# Reshaping a minibinder for an actinomycete polyketide cyclase

The target is an Actinomycetes protein of the polyketide cyclase / dehydrase and lipid transport family, possibly a single domain of it: MSHFEITRMTEIDAPLDRVHALVNTLREWERWSPWQDADPDMRQDYSGPASGEGATMHWAGNAKAGEGIMRIVSSAPHLIQVGLTFLKPFKAENTVAFTLEPLGAGEGAGANGDGTRVMWTMTGEQTWFERLMFRVMSMERRLAADFDKGLARLKAEAEAG

The starting design is a 63-residue minibinder with three helices: DDDEDEAFRAALRALVRAARRELRRGGDPEEVRRVFERDLEQLLFMYKMFKNDDPSLAALAAQ

Predicted structure:
């Protein structure tokens, strides 16, 4: 098994608490997550707390969306960790982390002083063949594009509020 | 297109080569077949996704 890691970043002109709330509340992901594009009619069942650690969502959709479970496993002011358990089409486990940092701390806070840098990191483990497929099928580039789409939507949602 | 077909063929050749290598090493034929079939199923699924549409994040995160 080998470890993979993909990180994308955006800078949002909105307070950290606003950005945090959009990530920390799984029902809010429906407003910005790129997963909605895969199956706009997919079933999404929420359980546990409305937000924060223990919040859980089970999705089941078409062949493109698949089936899985998303759970916030740790929630802190600057770091939210989400466990992803994929059940269909194939079983997989991934960890997602959102790192939130104030923008411009110690810089001219006259750039509104309310900015937030968001880093979206996904990690997981791969067999040798999965790593080969990942490389030869350009999967990292495709995942990065989806992450960038999700981050752009998160930015738009946060800045509208 | 041709690059995706080439990547598919290369991955398939690598998978076949690995299965044959395990059999030459005295690996259990039933286990070698099971692993080969699992990996082949994953490869075919990914190839189908490339030919139809851009894959979603959930589909890309599948093994």
């Amino acid at each position: 098994m080998s470890h993979f890691e993909i990180t994308r970043m955006t800078e949002i002109d909105a307070p950290l608490d606003r950005v945090h709330a959009l990530v920390n509340t799984l029902r809010e992901w429906e407003r910005w997550s790129p997963w909605q594009d895969a199956d706009p009619d997919m079933r999404q069942d929420y359980s546990g707390p409305a937000s924060g650690e223990g919040a859980t969502m089970h999705w089941a959709g078409n062949a493109k969306a698949g089936e899985g479970i998303m759970r916030i496993v740790s929630s802190a002011p600057h770091l939210i960790q989400v466990g992803l358990t994929f059940l269909k089409p194939f079983k997989a486990e991934n960890t997602v982390a959102f790192t939130l940092e104030p923008l411009g701390a110690g810089e001219g806070a006259g750039a509104n002083g309310d900015g937030t840098r968001v880093m979206w990191t996904m990690t997981g483990e791969q067999t040798w063949f999965e790593r080969l497929m990942f490389r030869v099928m350009s999967m990292e580039r495709r995942l990065a594009a989806d992450f960038d789409k999700g981050l752009a939507r998160l930015k738009a949602e946060a800045e509208a509020g | 297109d041709d690059d995706e077909d080439e990547a598919f063929r290369a991955a398939l050749r690598a998978l076949v080569r690995a299965a044959r290598r395990e059999l030459r090493r005295g690996g259990d034929p039933e286990e070698v077949r099971r692993v080969f079939e699992r990996d082949l199923e994953q490869l075919l699924f990914m190839y189908k996704m490339f030919k139809n549409d851009d894959p979603s994040l959930a589909a890309l995160a599948a093994q």

The site on the target is largely hydrophobic. It includes a helical stretch from Trp128 to Phe147, strand residues such as Phe86 and Met122, and loops carrying Lys64 and Phe90. All structures and outcomes here come from computer prediction, and real binding may differ.

Each design is compared with the reference, the best one so far. At first that is the starting design, which cannot be placed on the target with confidence.

## Leu43Thr and Ser56Arg

Neither the binder's Leu43, in helix 2, nor its loop residue Ser56 has a reliable partner yet. What happens if they become threonine and arginine?

The predicted effect is negative. The binder remains unplaced, so contacts offer no explanation, and neither replacement can be singled out.

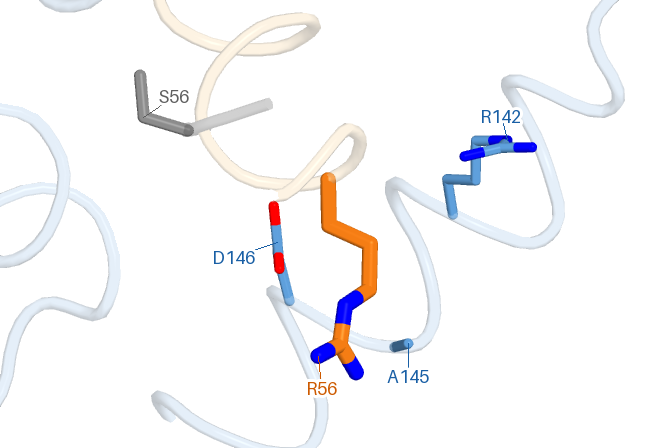
Ser56Arg near the target's Arg142, Ala145 and Asp146, with the old binder laid onto the new pose, the old side chain gray, the new one orange and target residues blue. Here and below, any dashes link polar atoms that lie close in one sampled model; the text counts only contacts that most of the models share.

## Leu57Ile

The binder's Leu57, in helix 3, likewise has no dependable contacts. Does it matter if its side chain branches closer to the backbone?

Isoleucine is predicted to be neutral. The placement stays uncertain, and the reference keeps leucine.

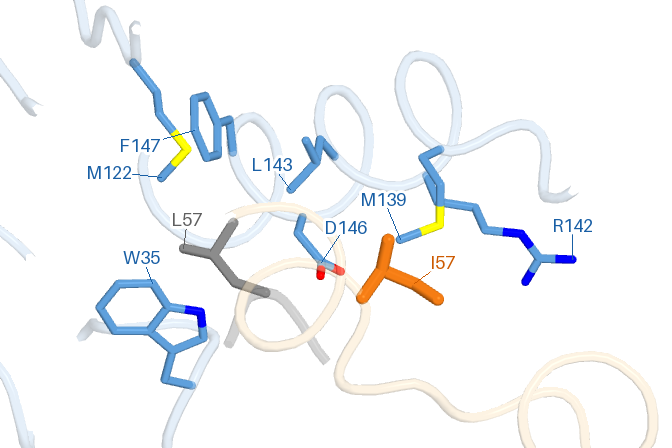
Leu57Ile with the target's Trp35, Leu143, Asp146, Phe147 and neighbors.

## Ala14His

How does a polar ring compare with the methyl group of the binder's Ala14, a helix 1 residue with no established partner?

Histidine is expected to reduce affinity. It favors helices less than alanine does, but without a trustworthy pose the cause is unknown.

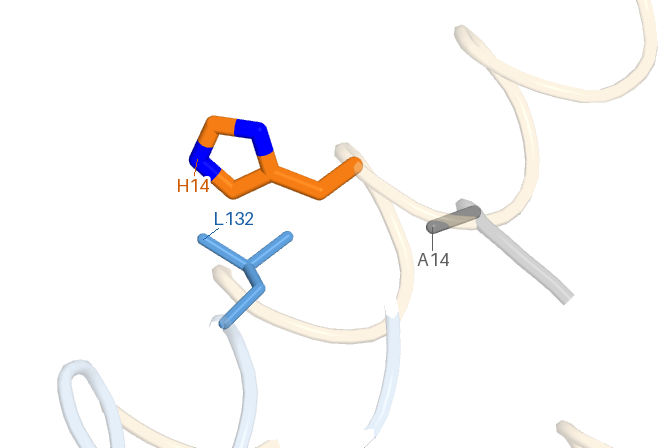
Ala14His beside the target's Leu132.

## Ala61Thr

The binder's Ala61 lies in helix 3, its contacts also unresolved. What does the extra methyl and hydroxyl of threonine do?

The predicted effect is neutral, and the binder still has no settled position. Alanine stays.

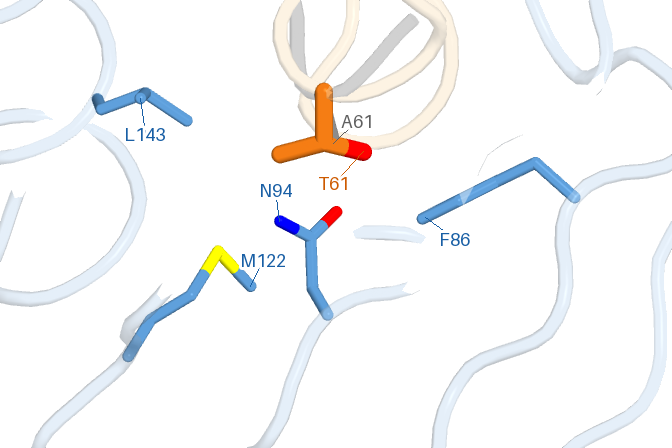
Ala61Thr with the target's Phe86, Asn94, Met122 and Leu143.

## Gln42Lys

What follows when the binder's Gln42, in helix 2 and without a clear partner, becomes a positively charged lysine?

The replacement is predicted to be beneficial, and the binder now takes a confident pose. Lys42 lies against the target's Phe90 and forms a salt bridge with its Glu130. Lysine probably suits this spot because its hydrocarbon stem can cover a ring while its tip reaches an acid. This design becomes the reference.

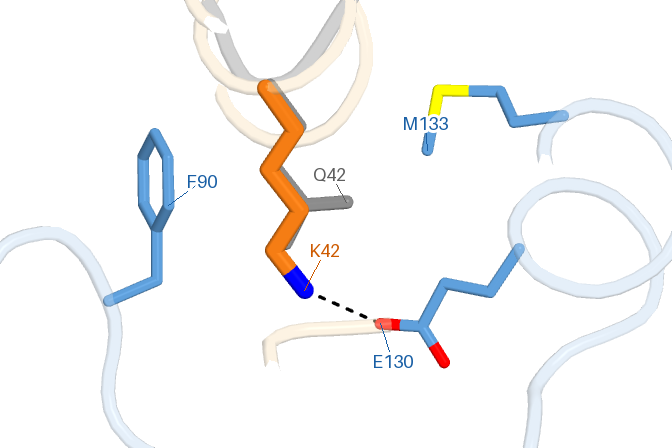
Gln42Lys with the target's Phe90, Glu130 and Met133.

## Leu43Pro

In the reference, the binder's Leu43 rests on the target's Phe129 and Met133. How does proline fare in its place?

The predicted effect is strongly negative, and the pose becomes uncertain again. Proline lacks the backbone NH that a helix needs, so it probably distorts helix 2 while also removing leucine's hydrophobic contact.

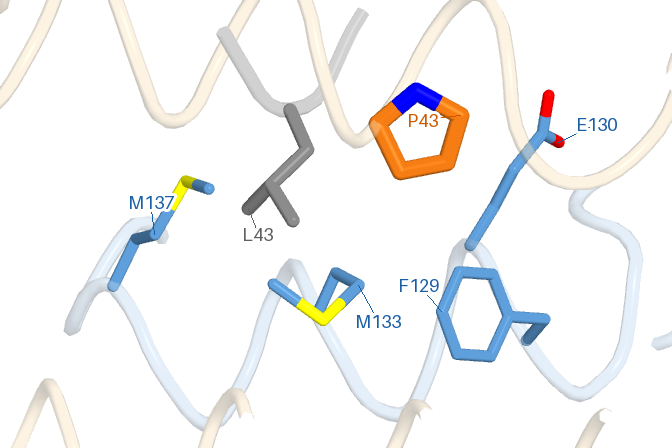
Leu43Pro with the target's Phe129, Glu130, Met133 and Met137.

## Ala14Arg and Phe45Ser

The binder's Ala14 only grazes the target's Trp128 and Leu132, while its Phe45, in helix 2, lies against the target's Pro89 and Phe90. What if they become arginine and serine?

Together they are expected to reduce affinity sharply, and no reliable pose survives. Losing an aromatic contact could be responsible, as could placing a charge beside hydrophobic residues. The pair cannot be separated here.

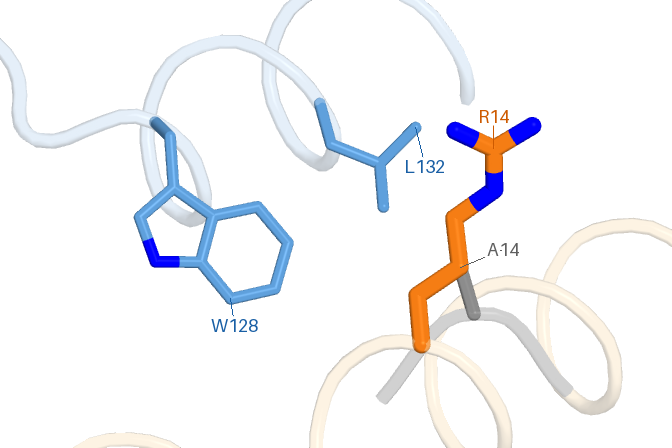
Ala14Arg near the target's Trp128 and Leu132.

## Leu15Phe

The binder's Leu15, in helix 1, touches the target's Phe129. How does a second aromatic ring fit there?

Phenylalanine is predicted to be highly deleterious, leaving the binder without a definite placement. Its broad, rigid ring may not fit the space that leucine occupies.

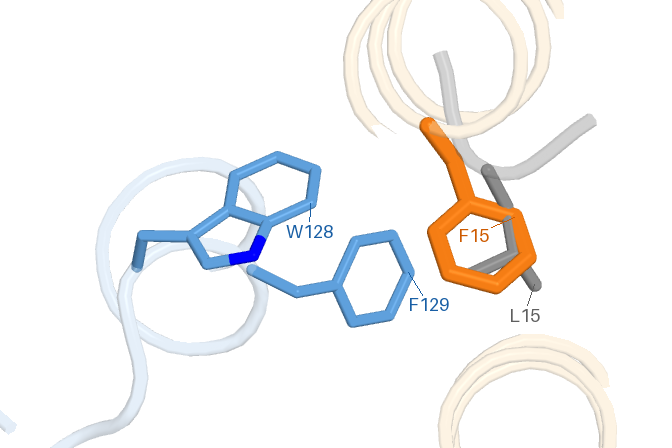
Leu15Phe beside the target's Trp128 and Phe129.

## Ala61Thr with Lys42 present

The binder's Ala61 now sits against the target's Phe86. What does threonine do in this setting?

It is predicted to be neutral. Thr61 touches the target's Met122 as well as Phe86, and the binder's Met46 meets the target's Met137, but the binder's Ala62 leaves the target's Phe90. These changes may offset one another, and the reference keeps alanine.

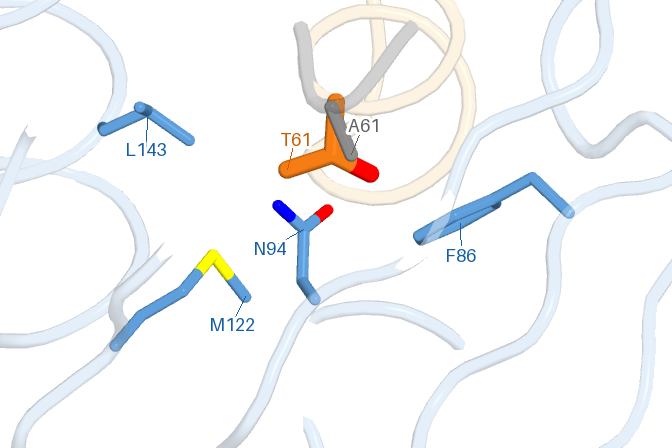
Ala61Thr among the target's Phe86, Asn94, Met122 and Leu143.

## Ala11Leu

The binder's Ala11, in helix 1, reaches only the target's Phe129. What comes of a longer hydrophobic side chain?

Leucine is expected to enhance affinity greatly. It keeps Phe129 and extends to the target's Leu132, Met133, Val136 and Met137. Covering this nonpolar patch apparently outweighs losses elsewhere, including a salt bridge from the binder's Glu4 to the target's Arg142. The design becomes the reference.

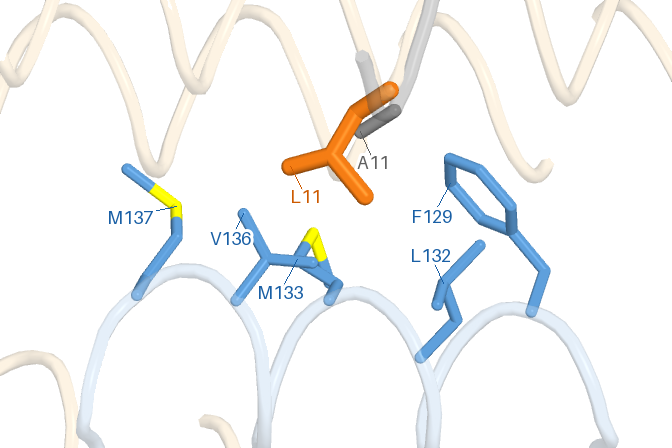
Ala11Leu with the target's Phe129, Leu132, Met133, Val136 and Met137.

## Ala14Leu and Leu60Val

The binder's Ala14 still brushes the target's Trp128 and Leu132, and its Leu60, in helix 3, contacts the target's Phe86. What happens when the first grows to leucine and the second shrinks to valine?

The predicted effect is negative. Leu14 makes no more contact than alanine did, while Val60 lies against the target's Phe134, Met139 and Leu143 instead of Phe86. Valine's weaker helix preference could contribute, but the contacts do not show which replacement is costly.

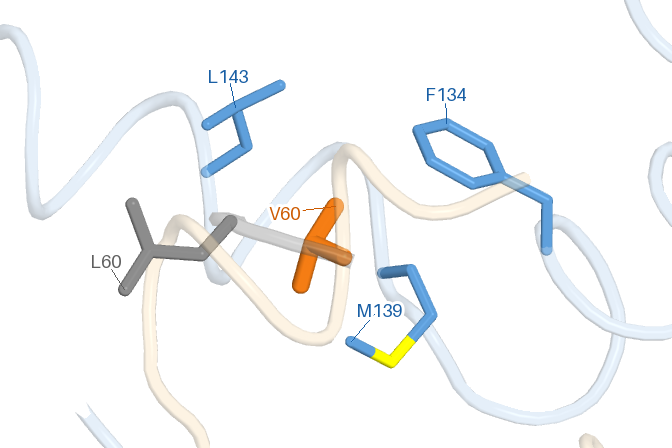
Leu60Val with the target's Phe134, Met139 and Leu143, the old binder laid onto the new pose.

## Glu31Arg

The binder's Glu31, in helix 2, makes no lasting contact with the target. Does reversing its charge matter?

The reversal is predicted to be neutral. Arg31 also stays clear of the target, which probably explains the indifference. Glutamate is retained.

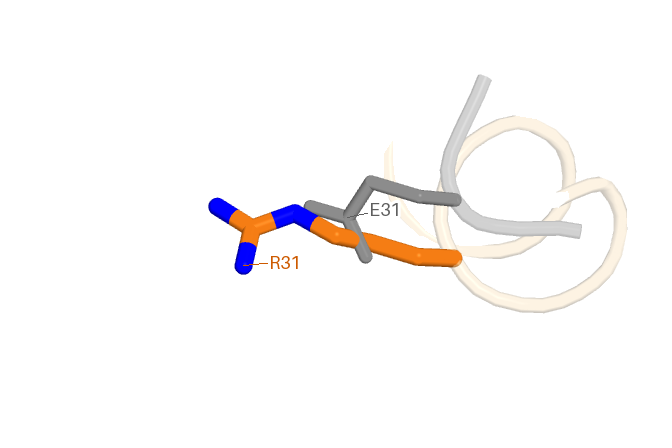
Glu31Arg, with no target residue close enough to be drawn.

## Leu57Ile with Lys42 and Leu11 present

In this reference, the binder's Leu57 makes only a glancing contact with the target's Lys64. How does isoleucine behave here?

Its predicted effect is neutral, although Ile57 settles against the target's Arg142, Leu143 and Asp146. Added contacts do not always bring a predicted gain, and the reference is unchanged.

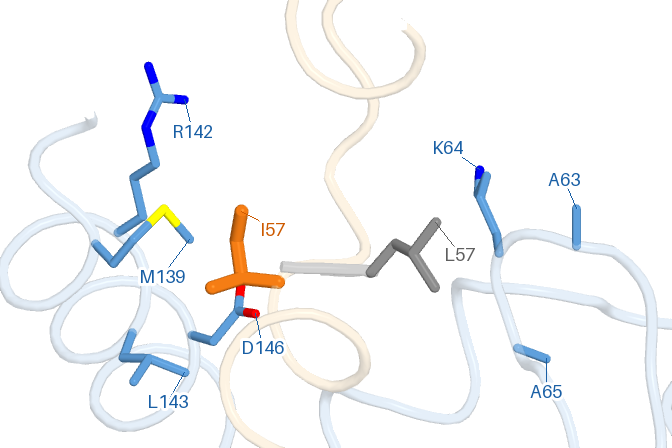
Leu57Ile with the target's Lys64, Arg142, Leu143, Asp146 and neighbors.

## Gln63Met

The binder ends in Gln63, which lightly touches the target's Phe4, Ala92, Asn94 and Met122. What if this polar residue becomes methionine?

The replacement is expected to enhance affinity. Met63 lodges among different target residues, Phe90, Met133, Phe134 and Met139, where a flexible nonpolar chain probably buries more easily than an amide. The binder's Asp53 also gains a salt bridge to the target's Arg142. This is the new reference.

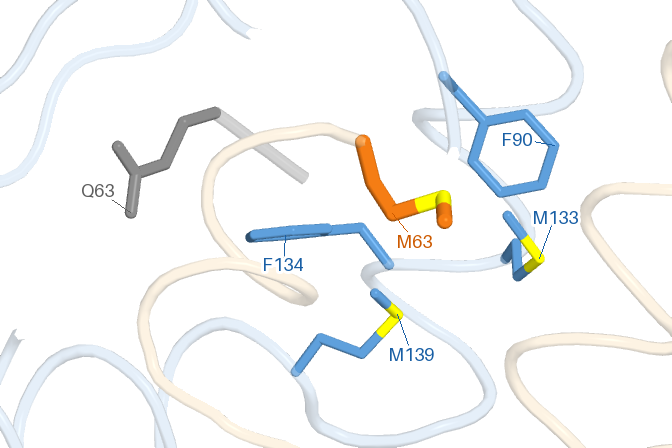
Gln63Met with the target's Phe90, Met133, Phe134 and Met139, the old binder laid onto the new pose.

## Met63Glu

With the binder's Met63 held among those phenylalanines and methionines of the target, how does glutamate compare?

It is predicted to be strongly deleterious. Glu63 leaves the hydrophobic cluster and lies against the target's Glu130, bringing like charges together. The binder's Pro55 and Leu57 also lose contacts. Lost burial and charge repulsion are both likely costs.

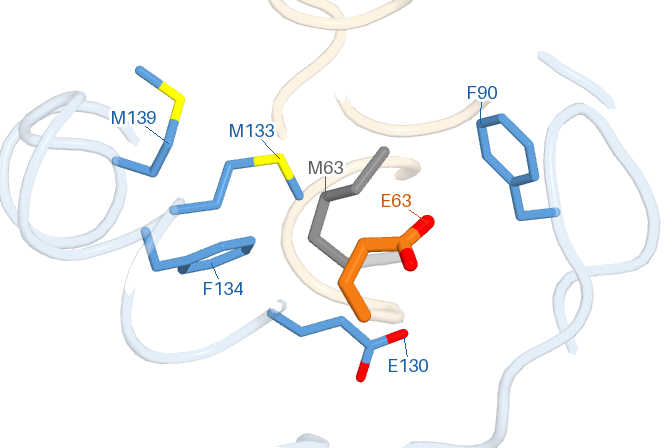
Met63Glu with the target's Phe90, Glu130, Met133, Phe134 and Met139.

## Leu11Val

The binder's Leu11 spans the target's patch from Phe129 to Met137. What does the shorter valine make of the same surface?

Valine is expected to reduce affinity. It keeps most of leucine's partners but falls short of the target's Met137. Elsewhere, the binder's Leu43 and Phe50 lose contacts while helix 3 rearranges its own. Since alanine also does worse than leucine, reach seems to matter here.

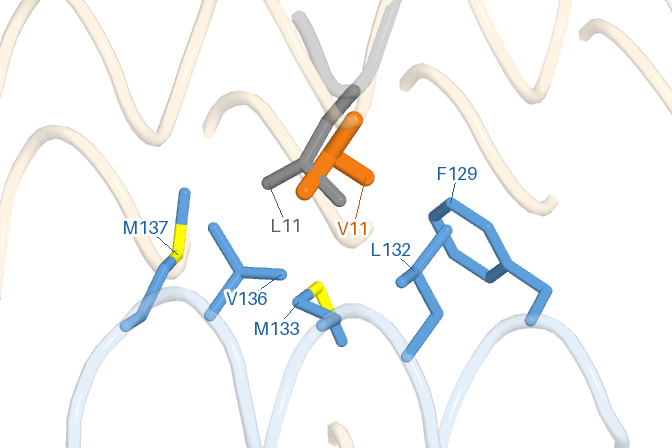
Leu11Val with the target's Phe129, Leu132, Met133, Val136 and Met137.

## Asp39Ile

The binder's Asp39, in helix 2, is a charged residue lying against the target's Phe129. What happens when it becomes a hydrophobic isoleucine?

The predicted effect is strongly negative. Ile39 still touches Phe129, but the pose shifts. The binder's Leu43 loses that ring, and its Asp53 and Asp54 part from the target's Arg142 and Lys64, respectively, though other contacts form. The branched side chain may disturb how the helix sits, so a hydrophobic neighbor does not always call for a hydrophobic partner.

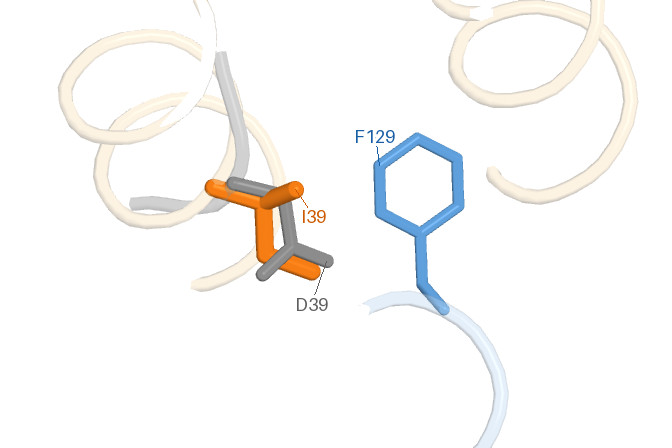
Asp39Ile beside the target's Phe129.

## Leu15Phe with Lys42, Leu11 and Met63 present

The binder's Leu15 still rests on the target's Phe129. How does phenylalanine fare within this more extensive interface?

Once again it is expected to reduce affinity greatly. Phe15 keeps the contact, but the binder's Asp53 and Asp54 lose their salt bridges. Its Asp39 gains a hydrogen bond to the target's Thr127 while coming close to the like-charged Glu130. The bulkier ring may nudge the binder out of its preferred position.

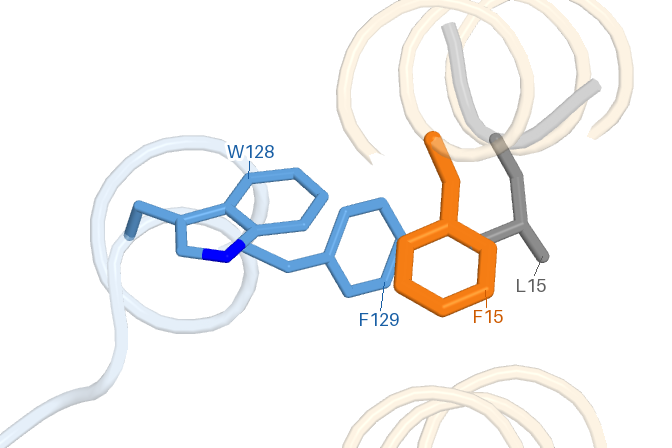
Leu15Phe next to the target's Trp128 and Phe129.

## Glu41Asp and Leu57Ile

The binder's Glu41, in helix 2, touches the target's Phe90. Its Leu57 now contacts the target's Pro34, Trp35, Leu143, Asp146 and Phe147, with a backbone hydrogen bond to Asp146. What follows from shortening the acid and exchanging leucine for isoleucine together?

The predicted effect is positive. Both new residues keep the same partners, so their own contacts do not explain the gain. The nearby binder loop adjusts: Asp54 gives up its salt bridge to the target's Lys64 and takes over Arg142 from Asp53. The binder's Ser56 and Ala58 also reach the target's Ala38 and Trp35, respectively. Leu57Ile alone is predicted to be neutral in earlier references, but neither replacement is tested alone in this one, so both are carried forward with shared credit.

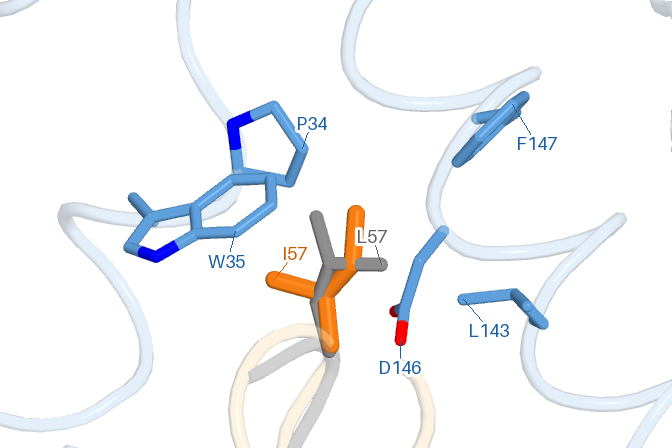
Leu57Ile among the target's Pro34, Trp35, Leu143, Asp146 and Phe147.

## What this target wants from a binder

The best design overall carries Ala11Leu, Glu41Asp, Gln42Lys, Leu57Ile and Gln63Met. It has a confident modelled interface and is predicted to be far better than the start.

Its sequence is: DDDEDEAFRALLRALVRAARRELRRGGDPEEVRRVFERDLDKLLFMYKMFKNDDPSIAALAAM

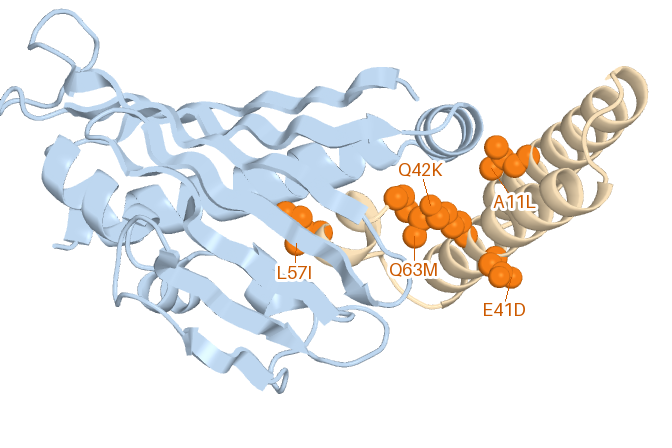
The whole final complex, with the target pale blue, the binder pale orange and side chains that differ from the start as orange spheres.

The predictions favor well-fitted hydrophobic side chains over the target's Phe129 to Met139 surface. Binder position 11 needs the reach of leucine, position 15 prefers leucine to phenylalanine, and Leu43 adds contact with the target's Phe129 and Met133. At binder position 63, methionine suits the cluster around the target's Phe134.

The binder's Phe45 covers the target's Pro89 and Phe90, and leucine or isoleucine at binder position 57 fits near the target's Trp35 and Phe147. The binder's Met46, Phe50 and Leu60 extend the modelled hydrophobic contact, although their individual contributions are untested.

Charges are favored where they have partners, most clearly the binder's Lys42 with the target's Glu130. Pairing the binder's acidic loop at positions 53 and 54 with the target's Arg142 also accompanies the later predicted gains.

In the binder, the predictions argue against proline at 43, phenylalanine at 15, isoleucine at 39 and glutamate at 63. Alanine remains the safer choice at 14, since every design that enlarges it fares worse, though only histidine is tested alone.